Researcher: The target is a glutamate ligase domain-containing protein from Eubacteriales, possibly just one domain of it: MPARIEVLRRHPLLLLDGCHNPDGAKMLAATLTRADFEENLVGVLGVLADKDYKDMLVRSGPCFAKIYTVTPNCPRALSAEELQKEARFHTDAEAADSVADAIRKAVDYADENNLAGVVVCGSLYLAAEARPLLLKEAEK

The starting nanobody, numbered sequentially along the chain, is: QVQLVESGGGLVQAGGSLRLSCAASGSNFRIHRMGWYRQAPGKQRELVAAILRNGSPAYADSVKGRFTLSRDNAKNTVYLQMNSLKPEDTAVYYCNVIARDEYWGQGTQVTVSS

In silico complex, binder last:
Amino acid sequence: MPARIEVLRRHPLLLLDGCHNPDGAKMLAATLTRADFEENLVGVLGVLADKDYKDMLVRSGPCFAKIYTVTPNCPRALSAEELQKEARFHTDAEAADSVADAIRKAVDYADENNLAGVVVCGSLYLAAEARPLLLKEAEK
Amino acid sequence: QVQLVESGGGLVQAGGSLRLSCAASGSNFRIHRMGWYRQAPGKQRELVAAILRNGSPAYADSVKGRFTLSRDNAKNTVYLQMNSLKPEDTAVYYCNVIARDEYWGQGTQVTVSS
């Protein structure tokens, strides 16, 4: 299994997924659509430059009302700025300075706009970096 | 499920204008994005312009300021106004729609002569 959906809090949603290819993004989107979350989530996305991140955005983009892009802690990372250039073709998209900054902004945006929650996805490196931050957020 | 009807391509001199249209028909699902890709001979297909359900447009840097994308929500139709055309804009232009799935038009040729 290249990716695994992990729910860290249900209300409001904090969801972590390590998907890093279009098939994983399609499975995530199908799961979120079945749960009636279409365009009702904020995404925190970070990808590696050598992955088909454009097609990942085609598959998962419809789930998000807003995307914050981040640079995963990996030498092969696509920069947050470069990912934002592509993400803006799918929804409102903003590059963030760090994973922590992106999560804080995403949670605040979701709350301010009465959205269902936040999804962090796009690579295993991002998932590993984000997990402790999301667990701390879920304690609140 | 979704059918796409494209029109507006053709031959035009450099500096000229063309207007492409793409009408999406079908029922029972939301259209999240409509837009245009293009593919020149020997090159990869590239995203040119896209417009979301809320009317927010985005453009590739190579066409920004020259191309304008608009949408008629009542007709589920998107229009690409292409001004100040250059020979490098010569390509097959494909309508693209993202809904439950991704849909493509058959393509329309745009040829810009110098």

Modeller: All the complexes here are computer models, and every outcome is a prediction from them, not a measurement.

Researcher: The first variant combines R33Q in the binder's CDR1, Y59E in CDR2 and I98Y in CDR3. How does it fare?

Modeller: It is a large predicted loss, so the start remains the incumbent. There, R33 grazes target F89 and H90, Y59 makes a backbone hydrogen bond with target R88, and I98 rests against target V58. The variant cannot be placed reliably, so its contacts are unknown and no single swap can be blamed.

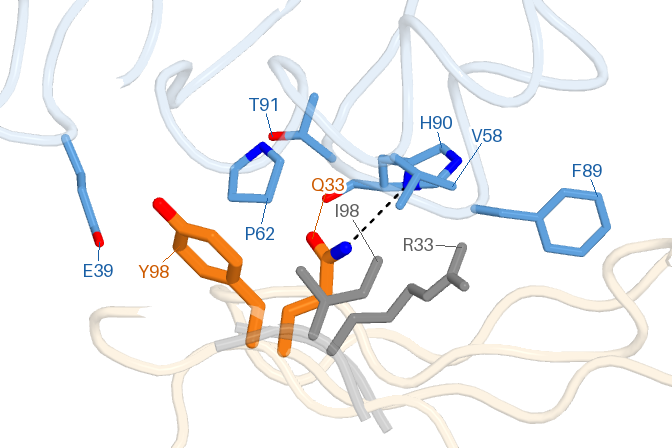
I98Y and R33Q near target E39, V58, P62, F89, H90 and T91, with old side chains gray, new ones orange and target residues blue. These views use one predicted model apiece and draw its polar contacts as dashes; the text counts only contacts that most of the models share.

Researcher: What about R33F alone?

Modeller: Predicted binding is much weaker, with no dependable placement, and R33 stays. Despite its light contact with target F89 and H90, the arginine seems to matter. A rigid ring may fit poorly where a flexible, hydrogen-bonding side chain sits.

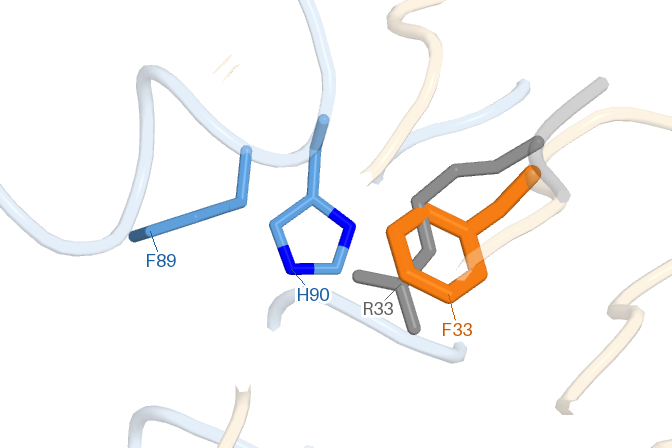
R33F beside target F89 and H90, with the variant laid onto the earlier design's pose.

Researcher: And P57T, in CDR2?

Modeller: That comes out ahead in the prediction and becomes the incumbent. Neither proline nor threonine keeps in contact with the target, but the neighbouring binder residue A58 now also leans on target R88. Removing proline's backbone constraint may let the loop settle closer.

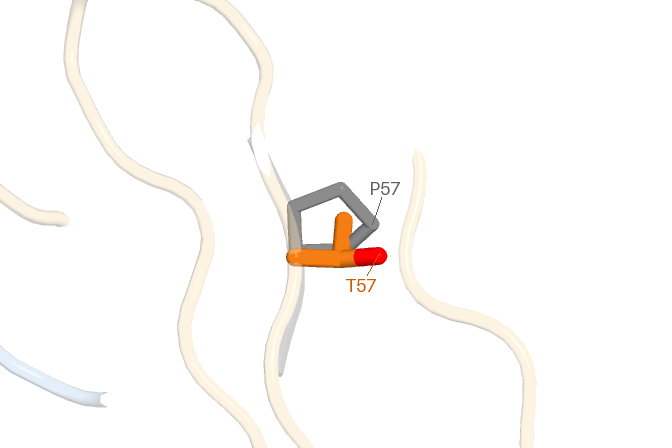
P57T, with no target residue close enough to draw.

Researcher: Suppose that design takes R33F, A58Y and I98L together.

Modeller: The modelled interaction gets much weaker, and the incumbent holds. Its R33 now hydrogen-bonds to target H90, its A58 nestles against target R88 and F89, and its I98 meets target V58. The variant has no trustworthy pose. R33F was already costly alone, so this says little about the other swaps.

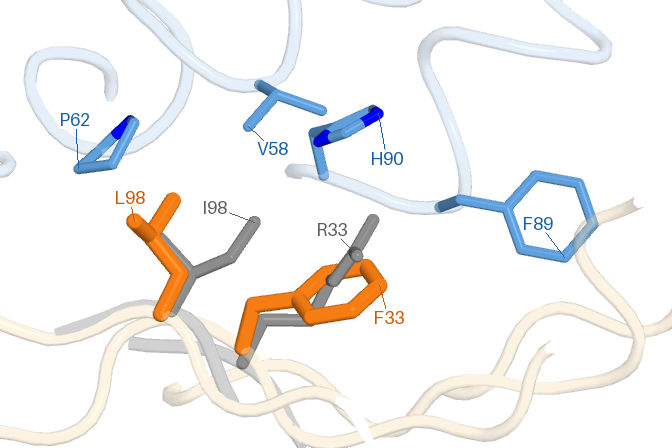
I98L and R33F near target V58, P62, F89 and H90, with the variant laid onto the earlier design's pose.

Researcher: What does R100S do in CDR3?

Modeller: Predicted binding is essentially unchanged, so the swap is not kept. Neither arginine nor serine has a lasting target contact here, which fits the lack of effect.

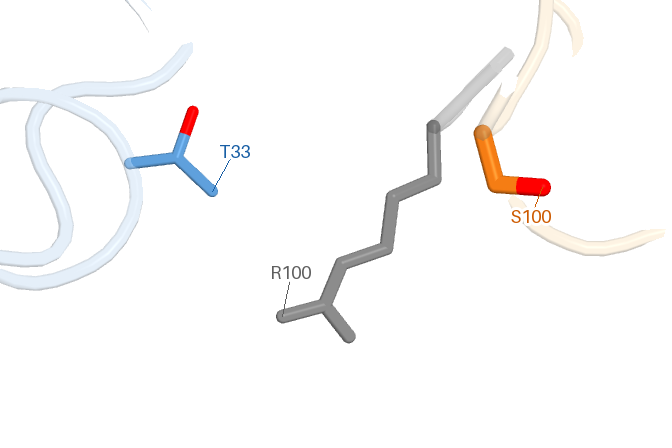
R100S near target T33.

Researcher: How about L52F in CDR2?

Modeller: A large predicted loss, leaving leucine in place. L52 lies against target H90 and T91, whereas the phenylalanine variant finds no convincing position on the target. Both side chains are hydrophobic, so the likely trouble is shape: a broad, flat ring may not fit where branched leucine does.

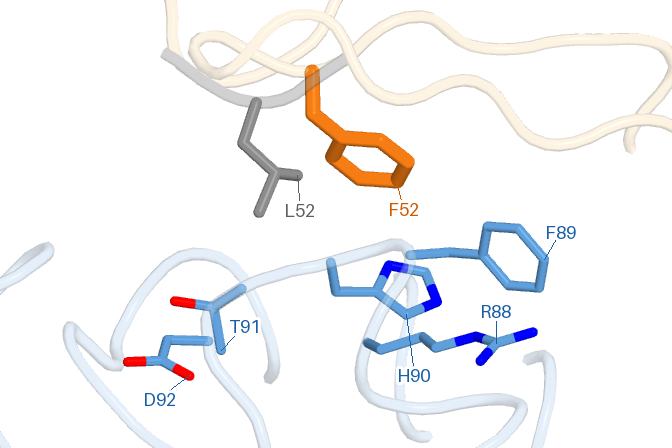
L52F beside target R88, F89, H90, T91 and D92.

Researcher: Take R30K in CDR1, with R53S and S56K in CDR2.

Modeller: The modelled interaction gets stronger, and all three join the incumbent. Binder R30 only brushes target E38 by this stage, while K30 forms a salt bridge with target E39. Binder position 53 trades its salt bridge to E39 for a serine hydrogen bond. Binder S56 has no regular partner, but K56 pairs with target D92. Spreading positive charge across these acidic loop residues plausibly helps, though the swaps share the credit.

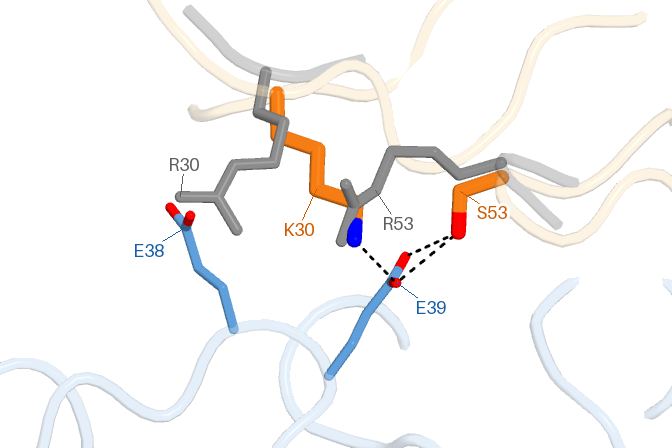
R30K and R53S beside target E38 and E39.

Researcher: What happens with N28D and H32Y in CDR1, plus K56T?

Modeller: The variant falls far behind in the prediction and is dropped, with no reliable pose to inspect. Binder N28 has no stable contact, but H32 fits against target E38, E39 and P62 and hydrogen-bonds to E39. Tyrosine may be too long there, and threonine cannot reproduce K56's salt bridge to target D92. Either could contribute.

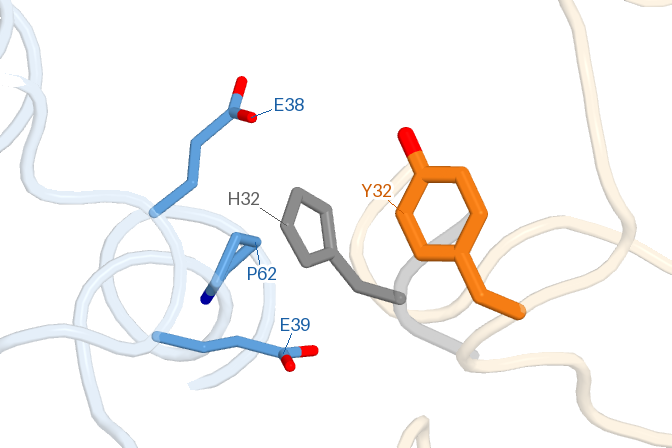
H32Y near target E38, E39 and P62, with the variant laid onto the earlier design's pose.

Researcher: And A58N by itself?

Modeller: Predicted binding is weaker, so alanine stays. Asparagine retains the contacts with target R88 and F89 and even adds a hydrogen bond to R88's backbone, so the contacts don't explain the loss. Perhaps tucking a polar amide away from water costs more than the bond returns.

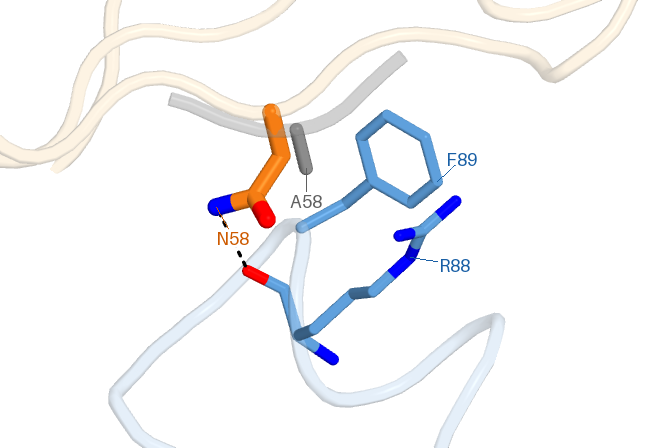
A58N beside target R88 and F89.

Researcher: How do R33K, S53W and, in CDR3, E102D do together?

Modeller: They bring a large predicted loss and an uncertain placement; none is kept. In the incumbent, R33 hydrogen-bonds to target H90, S53 does so to target E39, and E102 just skims target V58 and R59. Lysine preserves the charge but lacks arginine's spread of hydrogen-bond donors, and tryptophan is far bulkier than serine. Their effects can't be separated.

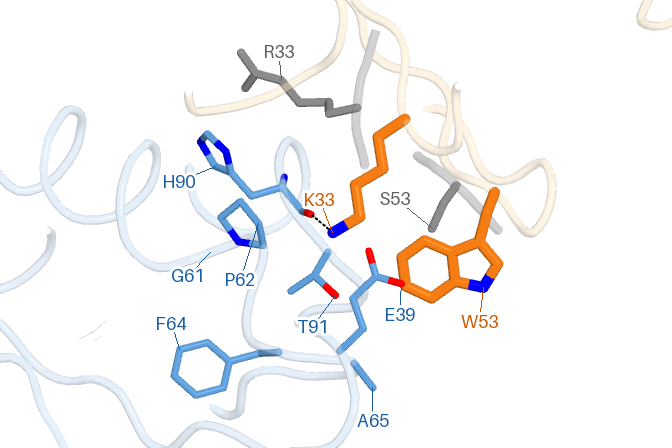
R33K and S53W near target E39, G61, P62, F64, A65, H90 and T91.

Researcher: What about I98V and R100Y, both in CDR3?

Modeller: A predicted gain, and the pair goes into the incumbent. I98 has only glancing contact with target V58, P62 and H90, while the shorter valine sits against P62. R100, which in the previous incumbent forms a salt bridge with target E38, gives way to a tyrosine lying against target F37.

Elsewhere, binder F29 also meets F37, and binder H32 contacts target G61 and hydrogen-bonds to its backbone. H32 loses its packing with target E38, and binder Y59 its backbone bond to target R88. The aromatic cluster around F37 may outweigh those losses, but neither swap is isolated.

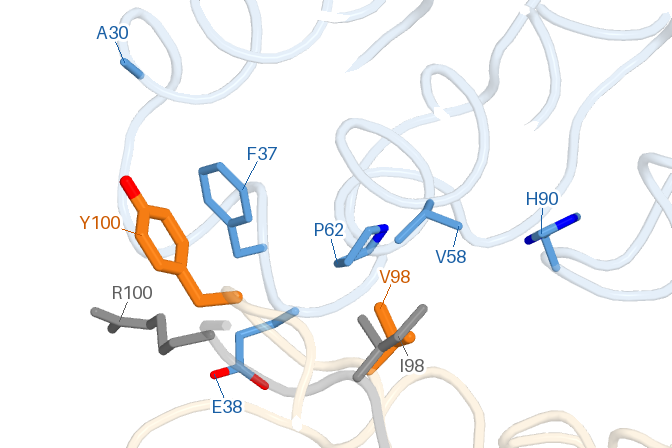
I98V and R100Y near target A30, F37, E38, V58, P62 and H90.

Researcher: Consider K30V and I31Y in CDR1, along with Y100L.

Modeller: The modelled interaction gets much weaker, so the incumbent stands. V30 loses K30's salt bridge to target E39 and its backbone hydrogen bond with target E38. Binder position 31 stays out of regular contact either way. L100 leaves target F37 and merely grazes target T33. Binder F29 also leaves F37, and H32 lets go of E39. Binder Y59 regains its bond to target R88, and binder E102 pairs with target R59, but these apparently cannot make up for losing hold of the F37 to E39 stretch.

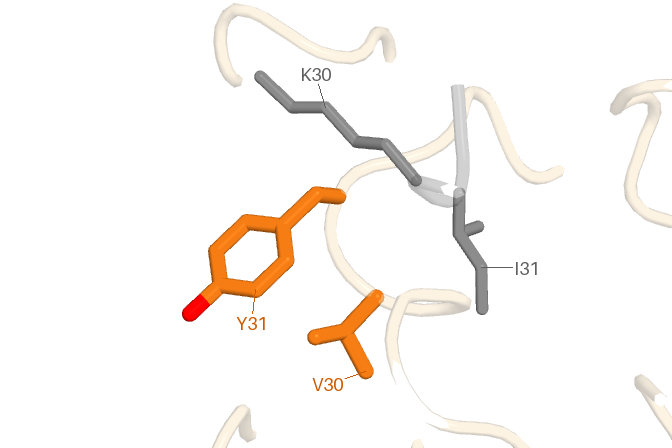
K30V and I31Y, with the old binder laid onto the new pose and no target residue close enough to draw.

Researcher: And R33S, Y59R and V98I?

Modeller: This one comes out far behind in the prediction and is set aside, with no credible pose. The incumbent's R33 hydrogen-bonds to target H90 and the backbone of target F89, a reach serine probably lacks. Binder Y59 lightly touches target R88 and F89, so arginine there might be repelled by R88. V98I undoes the valine that meets target P62. Any of these may contribute.

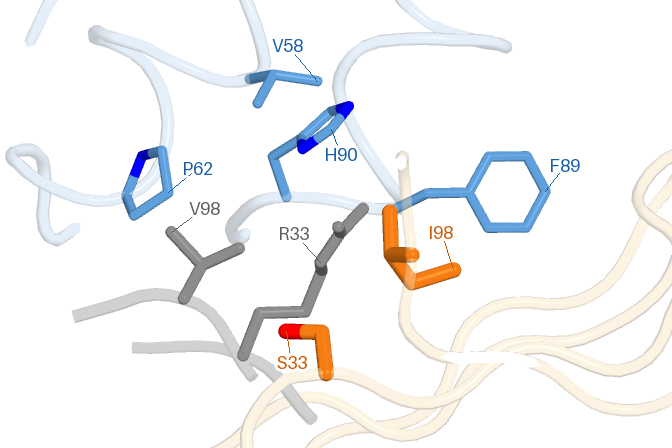
R33S and V98I near target V58, P62, F89 and H90.

Researcher: What of R33I, A50F in CDR2, and E102S?

Modeller: Predicted binding is far weaker, and the incumbent is unchanged. Isoleucine's side chain cannot make R33's hydrogen bonds. Binder A50 already touches target F89, so phenylalanine may crowd it, and serine may fall short of target V58, which E102 contacts. With the variant's position unresolved, these remain inferences.

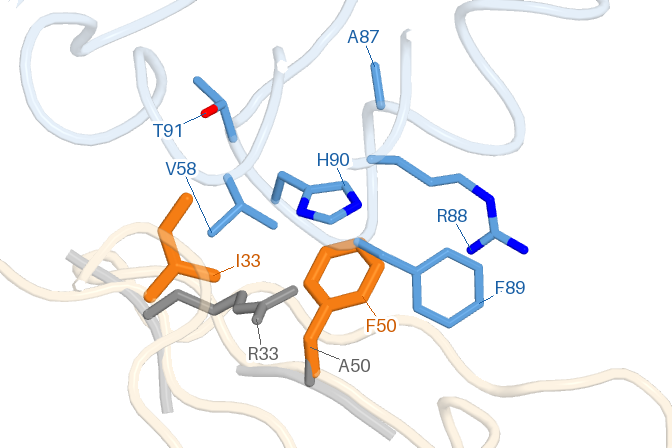
R33I and A50F near target V58, A87, R88, F89, H90 and T91, with the variant laid onto the earlier design's pose.

Researcher: What does N28D do on its own?

Modeller: The prediction is about level, and N28 stays. Asparagine brushes target E38, and aspartate brushes target R34 and E38, so the position looks peripheral. That points to H32Y or K56T in the earlier loss involving N28D, although the incumbent has changed since.

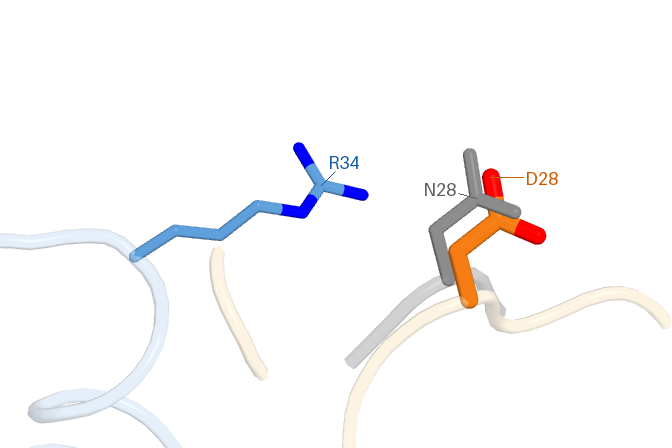
N28D near target R34.

Researcher: And L52T with V98G?

Modeller: The result is a large predicted loss, with no settled pose, and neither is adopted. Binder L52 spans target H90, T91 and D92, and V98 covers target P62. Both swaps remove hydrophobic bulk and may leave gaps, while glycine could also loosen CDR3.

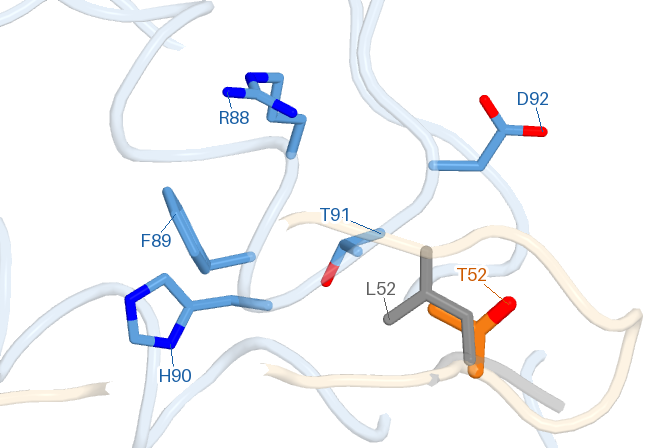
L52T beside target R88, F89, H90, T91 and D92, with the variant laid onto the earlier design's pose.

Researcher: Which design is best overall?

Modeller: The incumbent, carrying R30K, R53S, S56K, P57T, I98V and R100Y. Its predicted binding is much stronger than the start's, and its interface is modelled with confidence. Its sequence is: QVQLVESGGGLVQAGGSLRLSCAASGSNFKIHRMGWYRQAPGKQRELVAAILSNGKTAYADSVKGRFTLSRDNAKNTVYLQMNSLKPEDTAVYYCNVVAYDEYWGQGTQVTVSS

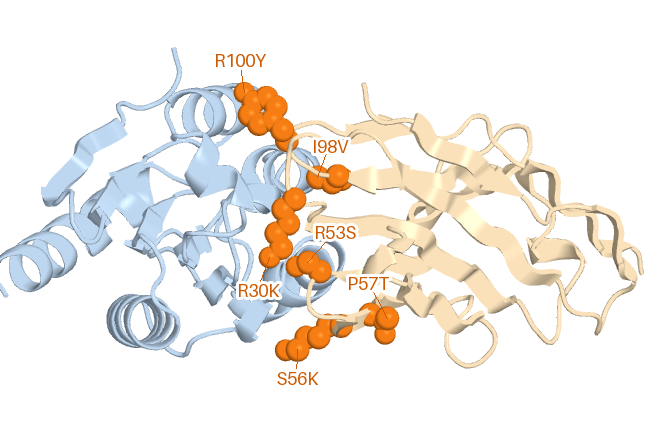
The whole final complex, with the target pale blue, the binder pale orange and side chains that differ from the start as orange spheres.

Researcher: So what does this target want from a binder?

Modeller: The predictions favor positive and hydrogen-bonding side chains at its acidic loop residues: binder K30, H32 and S53 at target E39, and binder N54 and K56 at target D92. Binder H32 also reaches target G61, P62, H90 and T91. Target F37 suits aromatic partners, binder F29 and Y100, while target P62 suits the compact V98.

Around target R88 to T91, they favor a close fit: small alanines at binder 50 and 58, leucines at framework position 47 and at 52, and R33 hydrogen-bonding to target F89 and H90. Threonine is preferred to proline at binder 57, probably for the loop's shape.

They argue against replacing R33, since every variant without it falls far behind, though only phenylalanine is tested alone. They also disfavor phenylalanine at binder 52, asparagine at binder 58, and combinations that strip away the contacts with target F37 and E39.